Biochemist: The target is a helix-turn-helix protein from Actinomycetes, and the binder is a 70-residue minibinder. The structures and outcomes we discuss are all computed, not measured, so real binding could turn out differently.

Target sequence: MPPSDIPLPGDDAGLFVSPVVVVSHTFPARPGSLPDAELFVREALEPMGLEPAEGGALYDAITAAILAAAGPDDGVFDVTVRIFPAGLEVEVLHGAGRRTIPPRVGDEPFAAWLTAVLSRQGLSQEAAARRIGVSVRTISRWLRGDTEPRLRDLRRVHAVFGRPPAG
Starting binder, the first running best: RRRRRRKFKIIIRKRFDPDADEEEAEEEFREFAREIREFAREFERENGRRVRLRPPRLGVDGEFSFVLEL

In silico complex, binder last:
């Protein structure tokens, strides 16, 4: 019987390795949690001394993983970092036991970014709405900063327009 | 000159809502799988590095999981 209380992903046959460090944190499933989760992982991995390009690619992958796991009725997601002698694991888990978190008032950086993206691509709000798969009213509210997108909607925005540049 | 790469795994799990519609859950799974596959291709293109994507697994607790090995 394995002595671990911390489940390991999948079945890597014949490999029973205990992590050296395990840290975990639960985040509300909303856009503001993306930078918070990145900071959490970055701080957990700081002792490993990742090269900046290596770290950036990893954080981009983690953001994509969080968004890919987002469901229609998100509540929270857990991020767990496990450091092993020869590598690391970052696990993102969306739990089904929490219901939706109501949308909050929008965030100025997202609204500004989306405005710039639509301007650069010459897209009307109607065209953007069709490409993302939301109502024109939803696009308008996001652009005004009246509401923030849900993670599921943000995933669709990123799929259509790419991710905002970091920093 | 290549540096020795650490082994990175990104594990993505999603639990079913026990009250969720089965049809909706299947659509969610298909969308989820498509997004992960597209992400893996984009990551390979941007970083010049292969990403091994293990087949999705349905866990005993109604969980889906994907493992990306970088």
């Amino acid at each position: 019987m394995p002595p671990s209380d911390i489940p390991l992903p999948g079945d890597d046959a014949g490999l029973f390795v205990s992590p050296v460090v395990v840290v975990s944190h639960t985040f509300p499933a909303r856009p503001g949690s993306l930078p918070d989760a990145e900071l959490f992982v970055r701080e957990a991995l700081e002792p490993m001394g990742l090269e900046p390009a290596e770290g950036g690619a990893l954080y981009d992958a983690i953001t994509a993983a969080i968004l890919a796991a987002a469901g229609p009725d998100d509540g929270v997601f857990d991020v767990t970092v496990r450091i092993f002698p020869a590598g690391l694991e970052v696990e993102v888990l969306h739990g089904a036991g929490r219901r939706t978190i109501p949308p909050r008032v929008g965030d100025e950086p997202f609204a500004a970014w989306l405005t710039a993206v639509l301007s650069r691509q010459g897209l009307s709000q109607e065209a953007a709405a069709r490409r993302i798969g939301v109502s024109v009213r939803t696009i308008s509210r996001w652009l005004r900063g009246d509401t923030e997108p849900r993670l599921r909607d943000l995933r669709r925005v990123h799929a259509v327009f790419g991710r905002p540049p970091a920093g | 000159r290549r540096r020795r790469r650490r082994k990175f795994k990104i594990i993505i799990r999603k639990r079913f809502d026990p009250d969720a519609d089965e049809e909706e859950a299947e659509e969610e799974f298909r969308e989820f799988a498509r997004e992960i596959r597209e992400f893996a291709r984009e990551f390979e293109r941007e970083n010049g590095r292969r990403v091994r994507l293990r087949p999705p697994r349905l866990g005993v607790d109604g969980e889906f999981s994907f493992v990306l090995e970088l």

When comparing with the running best, could you tell me if the K9R/R13M/K14R mutant, with all three edits in the binder's first strand, has improved binding to the target?

Structural biologist: Yes, binding is predicted to have improved, so all three edits carry forward. Binder Lys9 lies against target Glu89; Arg9 keeps that contact and adds salt bridges to target Asp12 and Glu89. Met13 gives up Arg13's salt bridge to target Glu91 but still touches Glu91 and Leu93. Arg14 bonds to the backbone of target Ala68, Ala69 and Ala70, one more than Lys14 did, and reaches Gly71. The extra charge pairing at position 9 may help, though the edits came together.

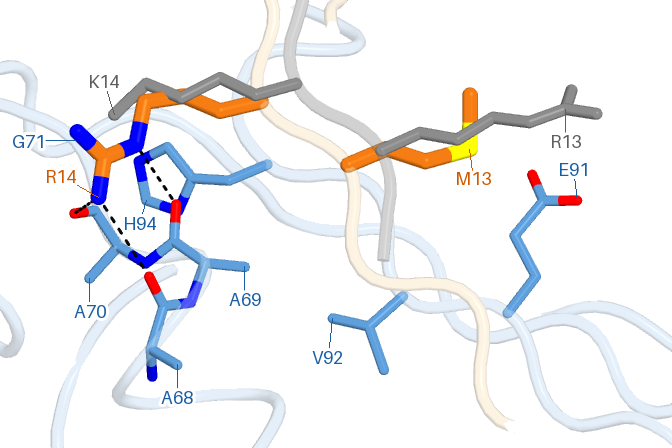
Close-up of K14R and R13M, with the old side chains gray, the new ones orange and the target's residues, including Ala68 to Gly71, Glu91, Val92 and His94, blue. Each close-up shows one of several predicted models, with close polar atoms joined by dashes; the description keeps to bonds found in a majority of the models.

Biochemist: Does predicted binding survive I10T/E26D intact? Residue 10 is in the first strand and residue 26 in the binder's helix.

Structural biologist: No, it weakens, and by a large margin in the predictions. The running best stays. Binder Ile10 sits against target Ala61 and Ile62, while Thr10 makes only faint contact with Ala65 and Val90. Residue 26 meets no target residue before or after. The likely reason is that threonine, smaller and more polar, fills this greasy site poorly.

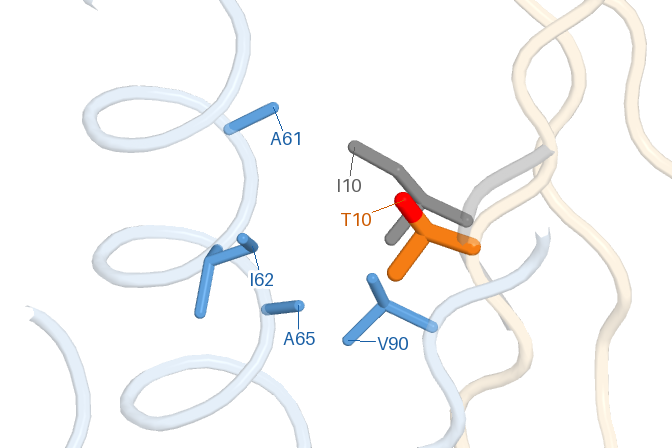
Close-up of I10T near target residues Ala61, Ile62, Ala65 and Val90.

Biochemist: Does R15E/E22K/E69Y compromise binding relative to the running best? These sit at the end of the first strand, in the helix and in the last strand.

Structural biologist: Yes, the model expects it to compromise binding, so the edits are dropped. Binder Arg15 bonds through its side chain to the backbone of target Gly95 and Ala96; Glu15 keeps only the Ala96 bond. Strand pairing with target His94 persists. Tyr69 removes a like-charge approach to target Asp12 but gains no contact, and residue 22 touches nothing. The shorter, acidic Glu15 may suit this spot less well, but the trial doesn't isolate it.

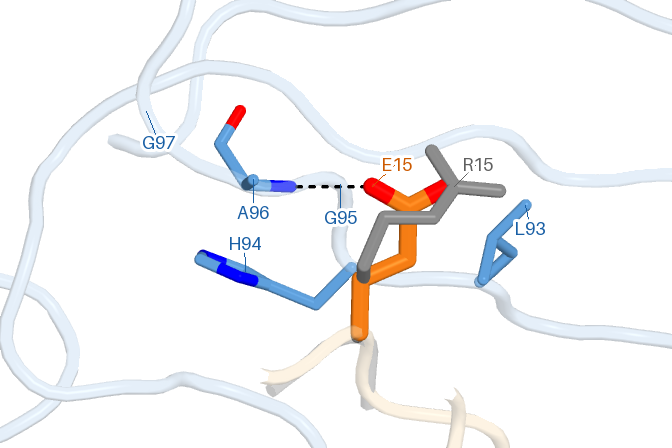
Close-up of R15E beside target residues Leu93, His94, Gly95, Ala96 and Gly97.

Biochemist: Estimate whether K7P/F39I/L58K improves, impairs or maintains binding. That is one edit each in the first strand, the helix and the third strand.

Structural biologist: It likely maintains binding, so the running best is unchanged. Binder Lys7 pairs backbone to backbone with target Ala86 and Leu88 and touches Leu15 and Phe16; Pro7 keeps only the Leu88 pairing. Phe39 touches target Ala61, Ala64 and Ala65, Ile39 only Ala64. Residue 58 is away from the target in both versions. Those losses would suggest a poorer binder, so the contacts don't explain the level result.

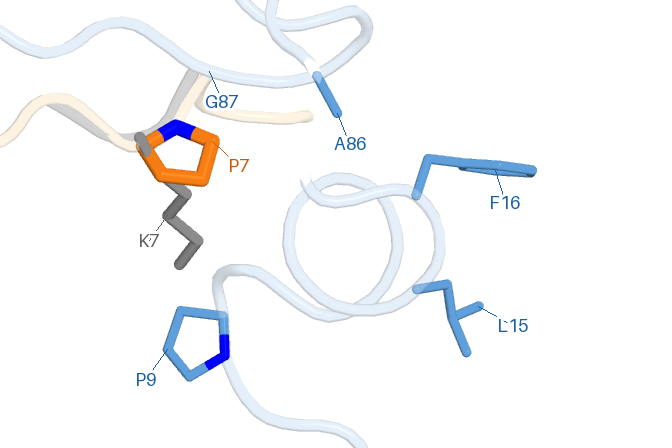
Close-up of K7P with target residues Pro9, Leu15, Phe16, Ala86 and Gly87.

Biochemist: Suppose I11V/F29I were present, one edit in the first strand and one in the helix. Would this binder become a poorer binder of the target?

Structural biologist: No, it is predicted to be about as good as before, and neither edit is kept. Val11 retains Ile11's contacts with target Glu89 and Glu91 and its backbone pairing with Val90 and Val92. Residue 29 has no target contact either way. Valine is only slightly smaller than isoleucine, which probably explains how little changes.

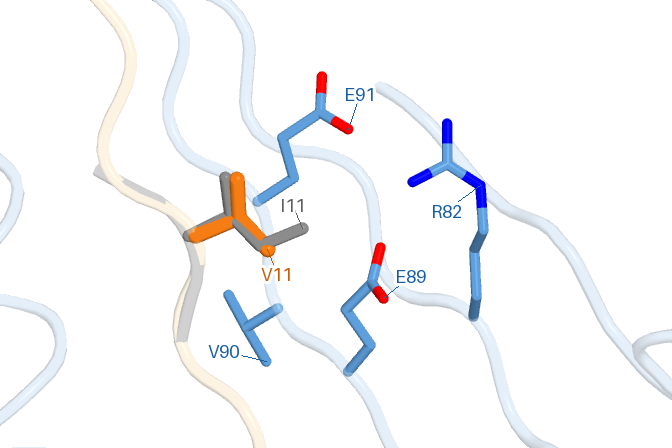
Close-up of I11V near target residues Arg82, Glu89, Val90 and Glu91.

Biochemist: Does R5G/R15I/P55G leave the binding affinity of the binder intact? Residues 5 and 55 are in loops, and 15 ends the first strand.

Structural biologist: No, affinity is predicted to increase, and all three edits carry forward. Ile15 loses Arg15's side-chain bonds to the backbone of target Gly95 and Ala96, but touches Leu93, Gly95 and Ala96 while still pairing with His94. Residue 5 grazes target Ala86 in both versions, and residue 55 touches nothing. A greasy side chain plausibly suits Leu93 and Ala96, but the whole pose also shifts, so the credit stays shared.

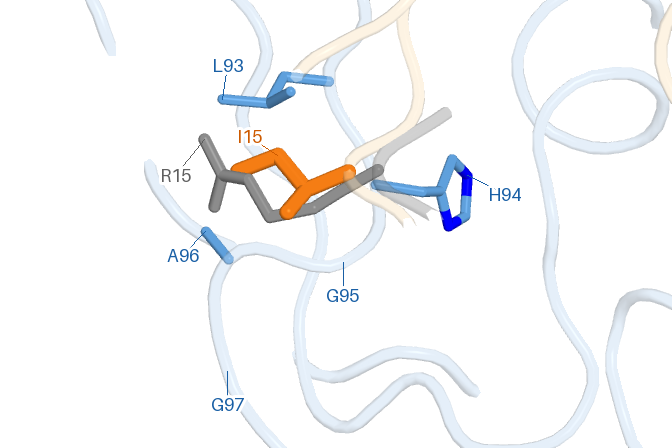
Close-up of R15I with target residues Leu93, His94, Gly95, Ala96 and Gly97.

Biochemist: When comparing with the running best, could you tell me if the I11Y/F39I mutant has improved binding to the target?

Structural biologist: Yes, binding is predicted to have improved, and both edits carry forward. Tyr11 keeps all of Ile11's contacts and adds a hydrogen bond to target Glu89. Ile39, in the helix, again keeps only target Ala64 of the three alanines Phe39 touches. Tyrosine's polar hydroxyl beside an acid is a reasonable explanation, though the trial doesn't separate the two edits.

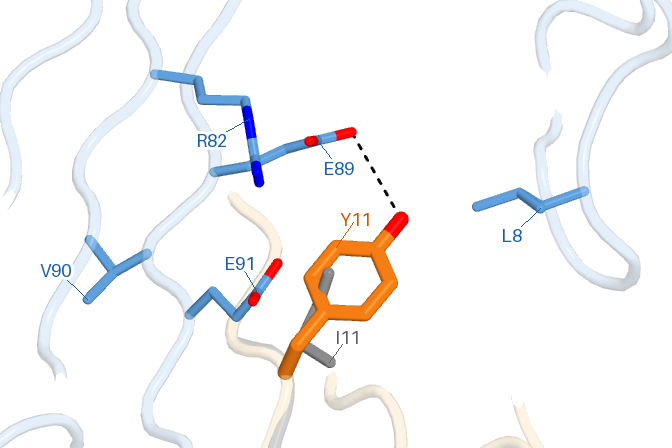
Close-up of I11Y near target residues Leu8, Arg82, Glu89, Val90 and Glu91.

Biochemist: Does predicted binding survive F8W/R14Q/R57E intact? The first two are in the first strand, the other in the third.

Structural biologist: No, it weakens greatly in the model, and the running best stands. Trp8 holds Phe8's contacts with target Glu54, Leu58 and Leu88 and adds Leu50. Gln14 loses Arg14's bond to the backbone of target Ala68 and its contact with Gly71, and Glu57 loses Arg57's contact with Leu8. Gln14's shorter, uncharged side chain may contribute, but no single edit can be blamed.

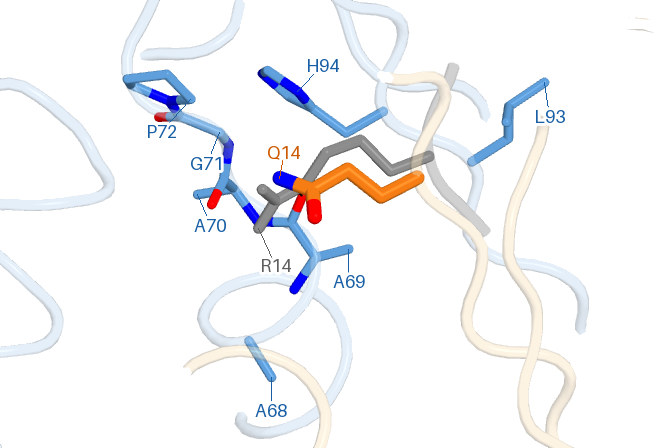
Close-up of R14Q beside target residues Ala68 to Pro72, Leu93 and His94.

Biochemist: Does E28R/E35D/E69K compromise binding relative to the running best? Residues 28 and 35 are in the helix, 69 in the last strand.

Structural biologist: Yes, it is predicted to compromise it, so nothing is kept. Binder Glu28 forms a salt bridge with target Arg152 and touches Pro72; Arg28 does neither. Asp35 loses Glu35's backbone hydrogen bond to target Arg155 and touches Ala68 instead. Residue 69 has no contact before or after. Putting a positive charge at 28, facing target arginines, is a likely part of the problem.

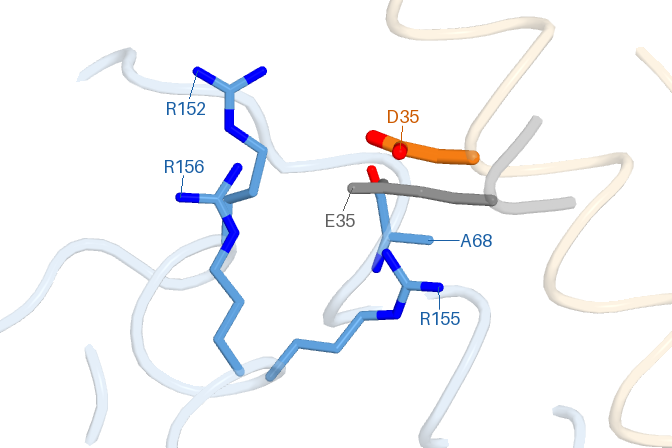
Close-up of E35D with target residues Ala68, Arg152, Arg155 and Arg156.

Biochemist: Estimate whether F8Y/I15K/I36L improves, impairs or maintains binding. Two are in the first strand, and 36 is in the helix.

Structural biologist: It likely impairs binding, and the running best remains. Tyr8 gains a hydrogen bond to target Glu54 but loses Leu58. Lys15 still pairs with His94 and touches Gly95, but drops Leu93 and Ala96. Residue 36 only grazes target Ala68 either way. A charged side chain replacing a greasy one at 15 may account for some of the loss.

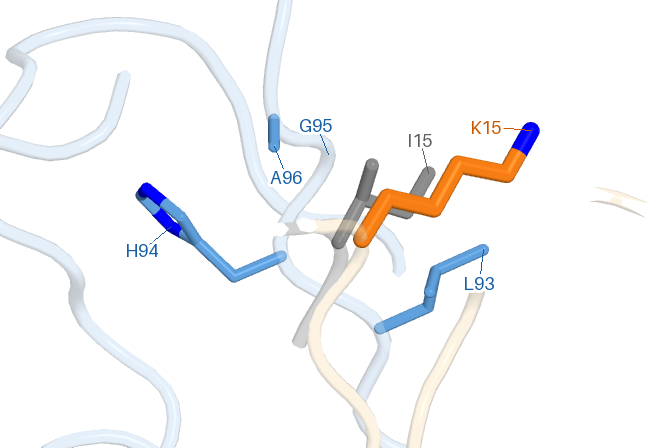
Close-up of I15K near target residues Leu93, His94, Gly95 and Ala96.

Biochemist: Suppose Y11I/F32M were present, with 32 in the helix. Would this binder become a poorer binder of the target?

Structural biologist: No, it is modelled as about as good as before, and the edits are not adopted. Ile11 gives up Tyr11's hydrogen bond to target Glu89 and keeps everything else. Met32 touches target Ala69 where Phe32 touches Ala68. Elsewhere, Glu28 gains a salt bridge to target Arg156, which may offset the lost bond.

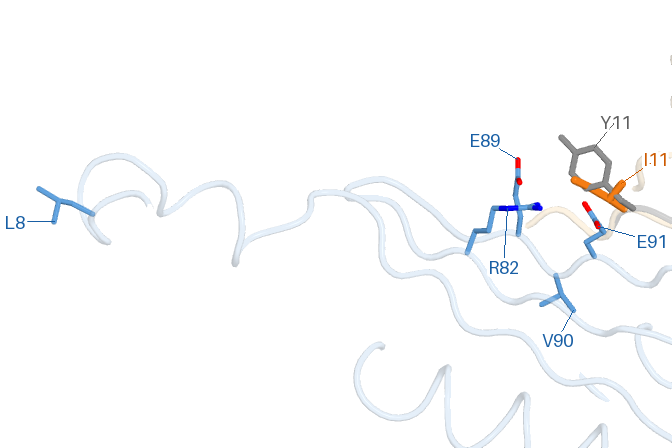
Close-up of Y11I with target residues Leu8, Arg82, Glu89, Val90 and Glu91.

Biochemist: Does R1H/F8I/F32M leave the binding affinity of the binder intact? Residue 1 is in the leading loop.

Structural biologist: Yes, affinity is predicted to stay intact, so the running best is unchanged. Ile8 keeps target Leu58 and Leu88 but loses Glu54. Met32 again trades Ala68 for Ala69, and residue 1 had only a faint touch on Glu54 to lose. Isoleucine is still greasy, which probably serves the two leucines well enough.

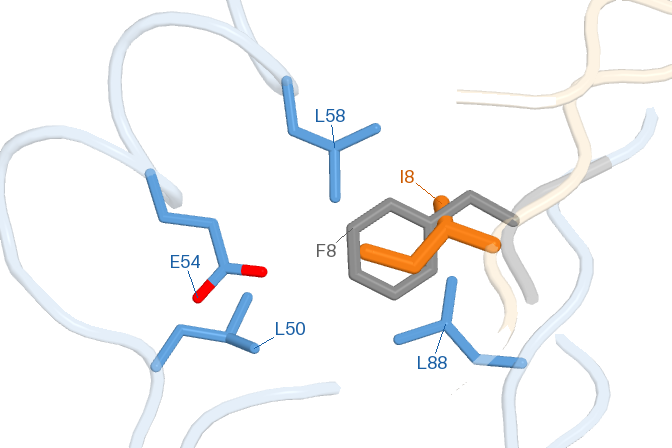
Close-up of F8I beside target residues Leu50, Glu54, Leu58 and Leu88.

Biochemist: When comparing with the running best, could you tell me if the F8I/R14K/E42R mutant, with residue 42 in the helix, has improved binding to the target?

Structural biologist: No, binding is predicted to be on a par, and the edits are set aside. Ile8 keeps only target Leu88 this time. Lys14 touches Ala69 and bonds to the backbone of Ala70, fewer contacts than Arg14 makes. Arg42 comes near target Arg163, a like charge. A new salt bridge from binder Lys7 to target Asp12 may compensate.

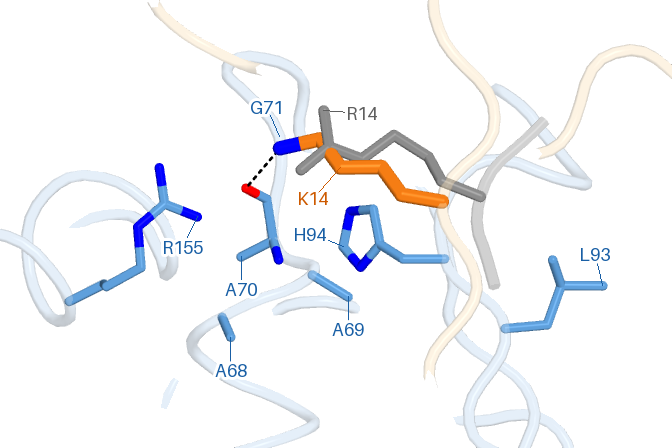
Close-up of R14K near target residues Ala68 to Gly71, Leu93, His94 and Arg155.

Biochemist: Does predicted binding survive R4G/P56R intact? Both residues are in loops.

Structural biologist: No, it weakens by a large margin in the predictions, and the running best stays. Neither position meets the target before or after. Tyr11 loses its hydrogen bond to target Glu89 and Glu28 its contact with Pro72, but those are small changes. The contacts don't explain so large a drop.

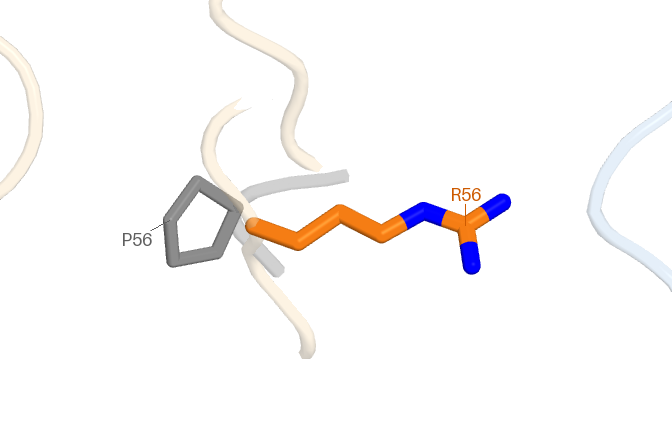
Close-up of P56R, where no target residue is close enough to be drawn.

Biochemist: Does I10V/Y11F/E69W compromise binding relative to the running best?

Structural biologist: Yes, the model expects it to compromise binding severely, so none is kept. Ile10 touches target Leu58, Ala61 and Ile62; Val10 only grazes Ala65 and Val90. Phe11 loses the hydrogen bond to Glu89 but keeps its other contacts, and Trp69 finds nothing to touch. Val10 is the likelier culprit, being too small for the site, since Ile11 also lacked that hydrogen bond at no clear cost.

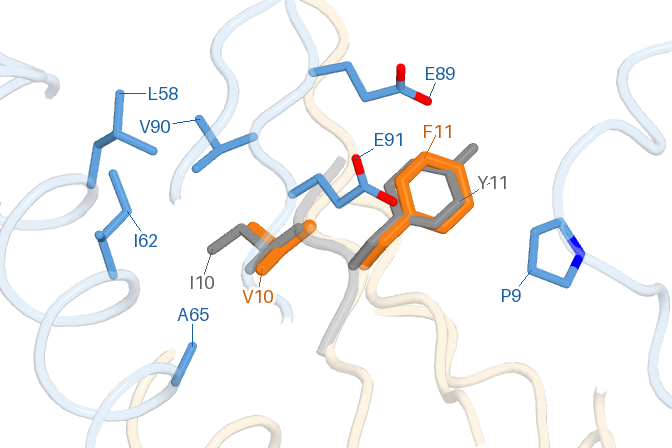
Close-up of Y11F and I10V with target residues Pro9, Leu58, Ile62, Ala65, Glu89, Val90 and Glu91.

Biochemist: Estimate whether F8S/R54Y improves, impairs or maintains binding. Residue 54 is in the second strand.

Structural biologist: It likely maintains binding, and the running best holds. Ser8 keeps only target Leu88 of Phe8's three contacts. Arg54 has no lasting contact, whereas Tyr54 lies against target Ile6 and Pro7. That new aromatic contact may make up for the smaller side chain at 8.

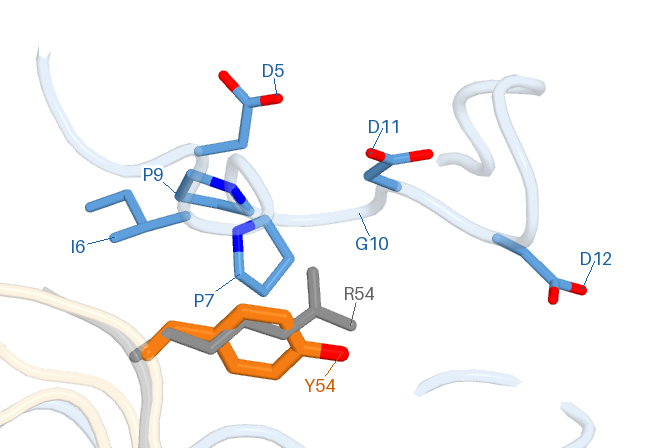
Close-up of R54Y near target residues Asp5, Ile6, Pro7 and Pro9 to Asp12.

Biochemist: Suppose F8I/M13R/E69D were present. Would this binder become a poorer binder of the target?

Structural biologist: No, it is predicted to be about as good as before, and the edits are not carried forward. Arg13 matches Met13's contacts with target Glu91 and Leu93 and adds a salt bridge to Glu91. Ile8 loses Glu54, Tyr11 loses its bond to Glu89, and residue 69 stays out of contact. The added charge pair may simply balance the losses.

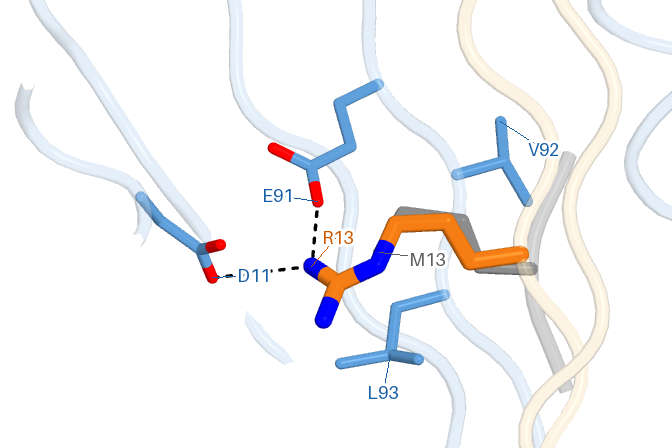
Close-up of M13R with target residues Asp11, Glu91, Val92 and Leu93.

Biochemist: Does E35D/I39F/N47L leave the binding affinity of the binder intact? All three are in the helix.

Structural biologist: No, affinity is predicted to drop, so the running best stands. Asp35 forms a salt bridge with target Arg155 but loses Glu35's backbone hydrogen bond to it. Phe39 regains target Ala61 and Ala65, and residue 47 only grazes Ala57 either way. With contacts both gained and lost, they don't clearly explain the decline.

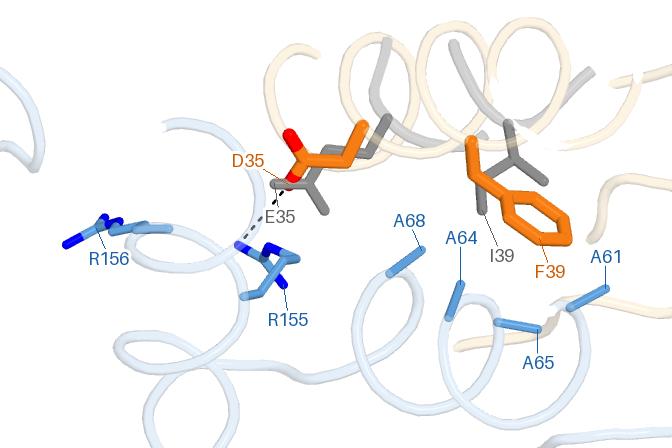
Close-up of I39F and E35D beside target residues Ala61, Ala64, Ala65, Ala68, Arg155 and Arg156.

Biochemist: Which design ends up as the overall best?

Structural biologist: The one carrying K9R/R13M/K14R, R5G/R15I/P55G and I11Y/F39I. It is predicted to be far better than the start.

Final binder: RRRRGRKFRIYIMRIFDPDADEEEAEEEFREFAREIREIAREFERENGRRVRLRGPRLGVDGEFSFVLEL

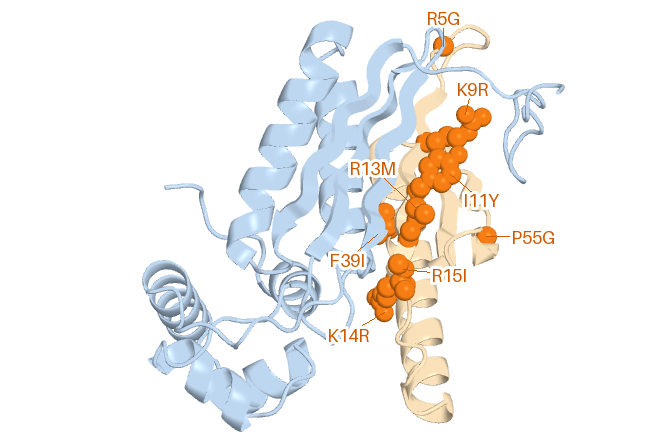
The whole final complex, with the target pale blue, the binder pale orange and the side chains that differ from the start as orange spheres.

Biochemist: So what does this target want from a binder?

Structural biologist: The predictions favor a first strand that pairs with target residues 88 to 94, backed by a helix with acids facing the target's arginines. Position 10 has the clearest demand: keep isoleucine, since threonine and valine both came with large losses. Position 15 favors a greasy side chain; glutamate and lysine each appeared in weaker mutants, though never alone. At 14, choose arginine, with lysine a tolerable substitute and glutamine a risk. Arginine at 9 suits target Asp12 and Glu89.

Other positions are more forgiving. Position 11 takes tyrosine or isoleucine, 13 takes methionine or arginine, and 8 tolerates isoleucine or even serine. In the helix, keep glutamate at 28, 31 and 35: arginine at 28 and aspartate at 35 appeared only in weaker mutants, while 31 was never edited. Position 39 remains unsettled between isoleucine and phenylalanine. Finally, avoid R4G with P56R: even loops away from the interface can carry a large predicted cost.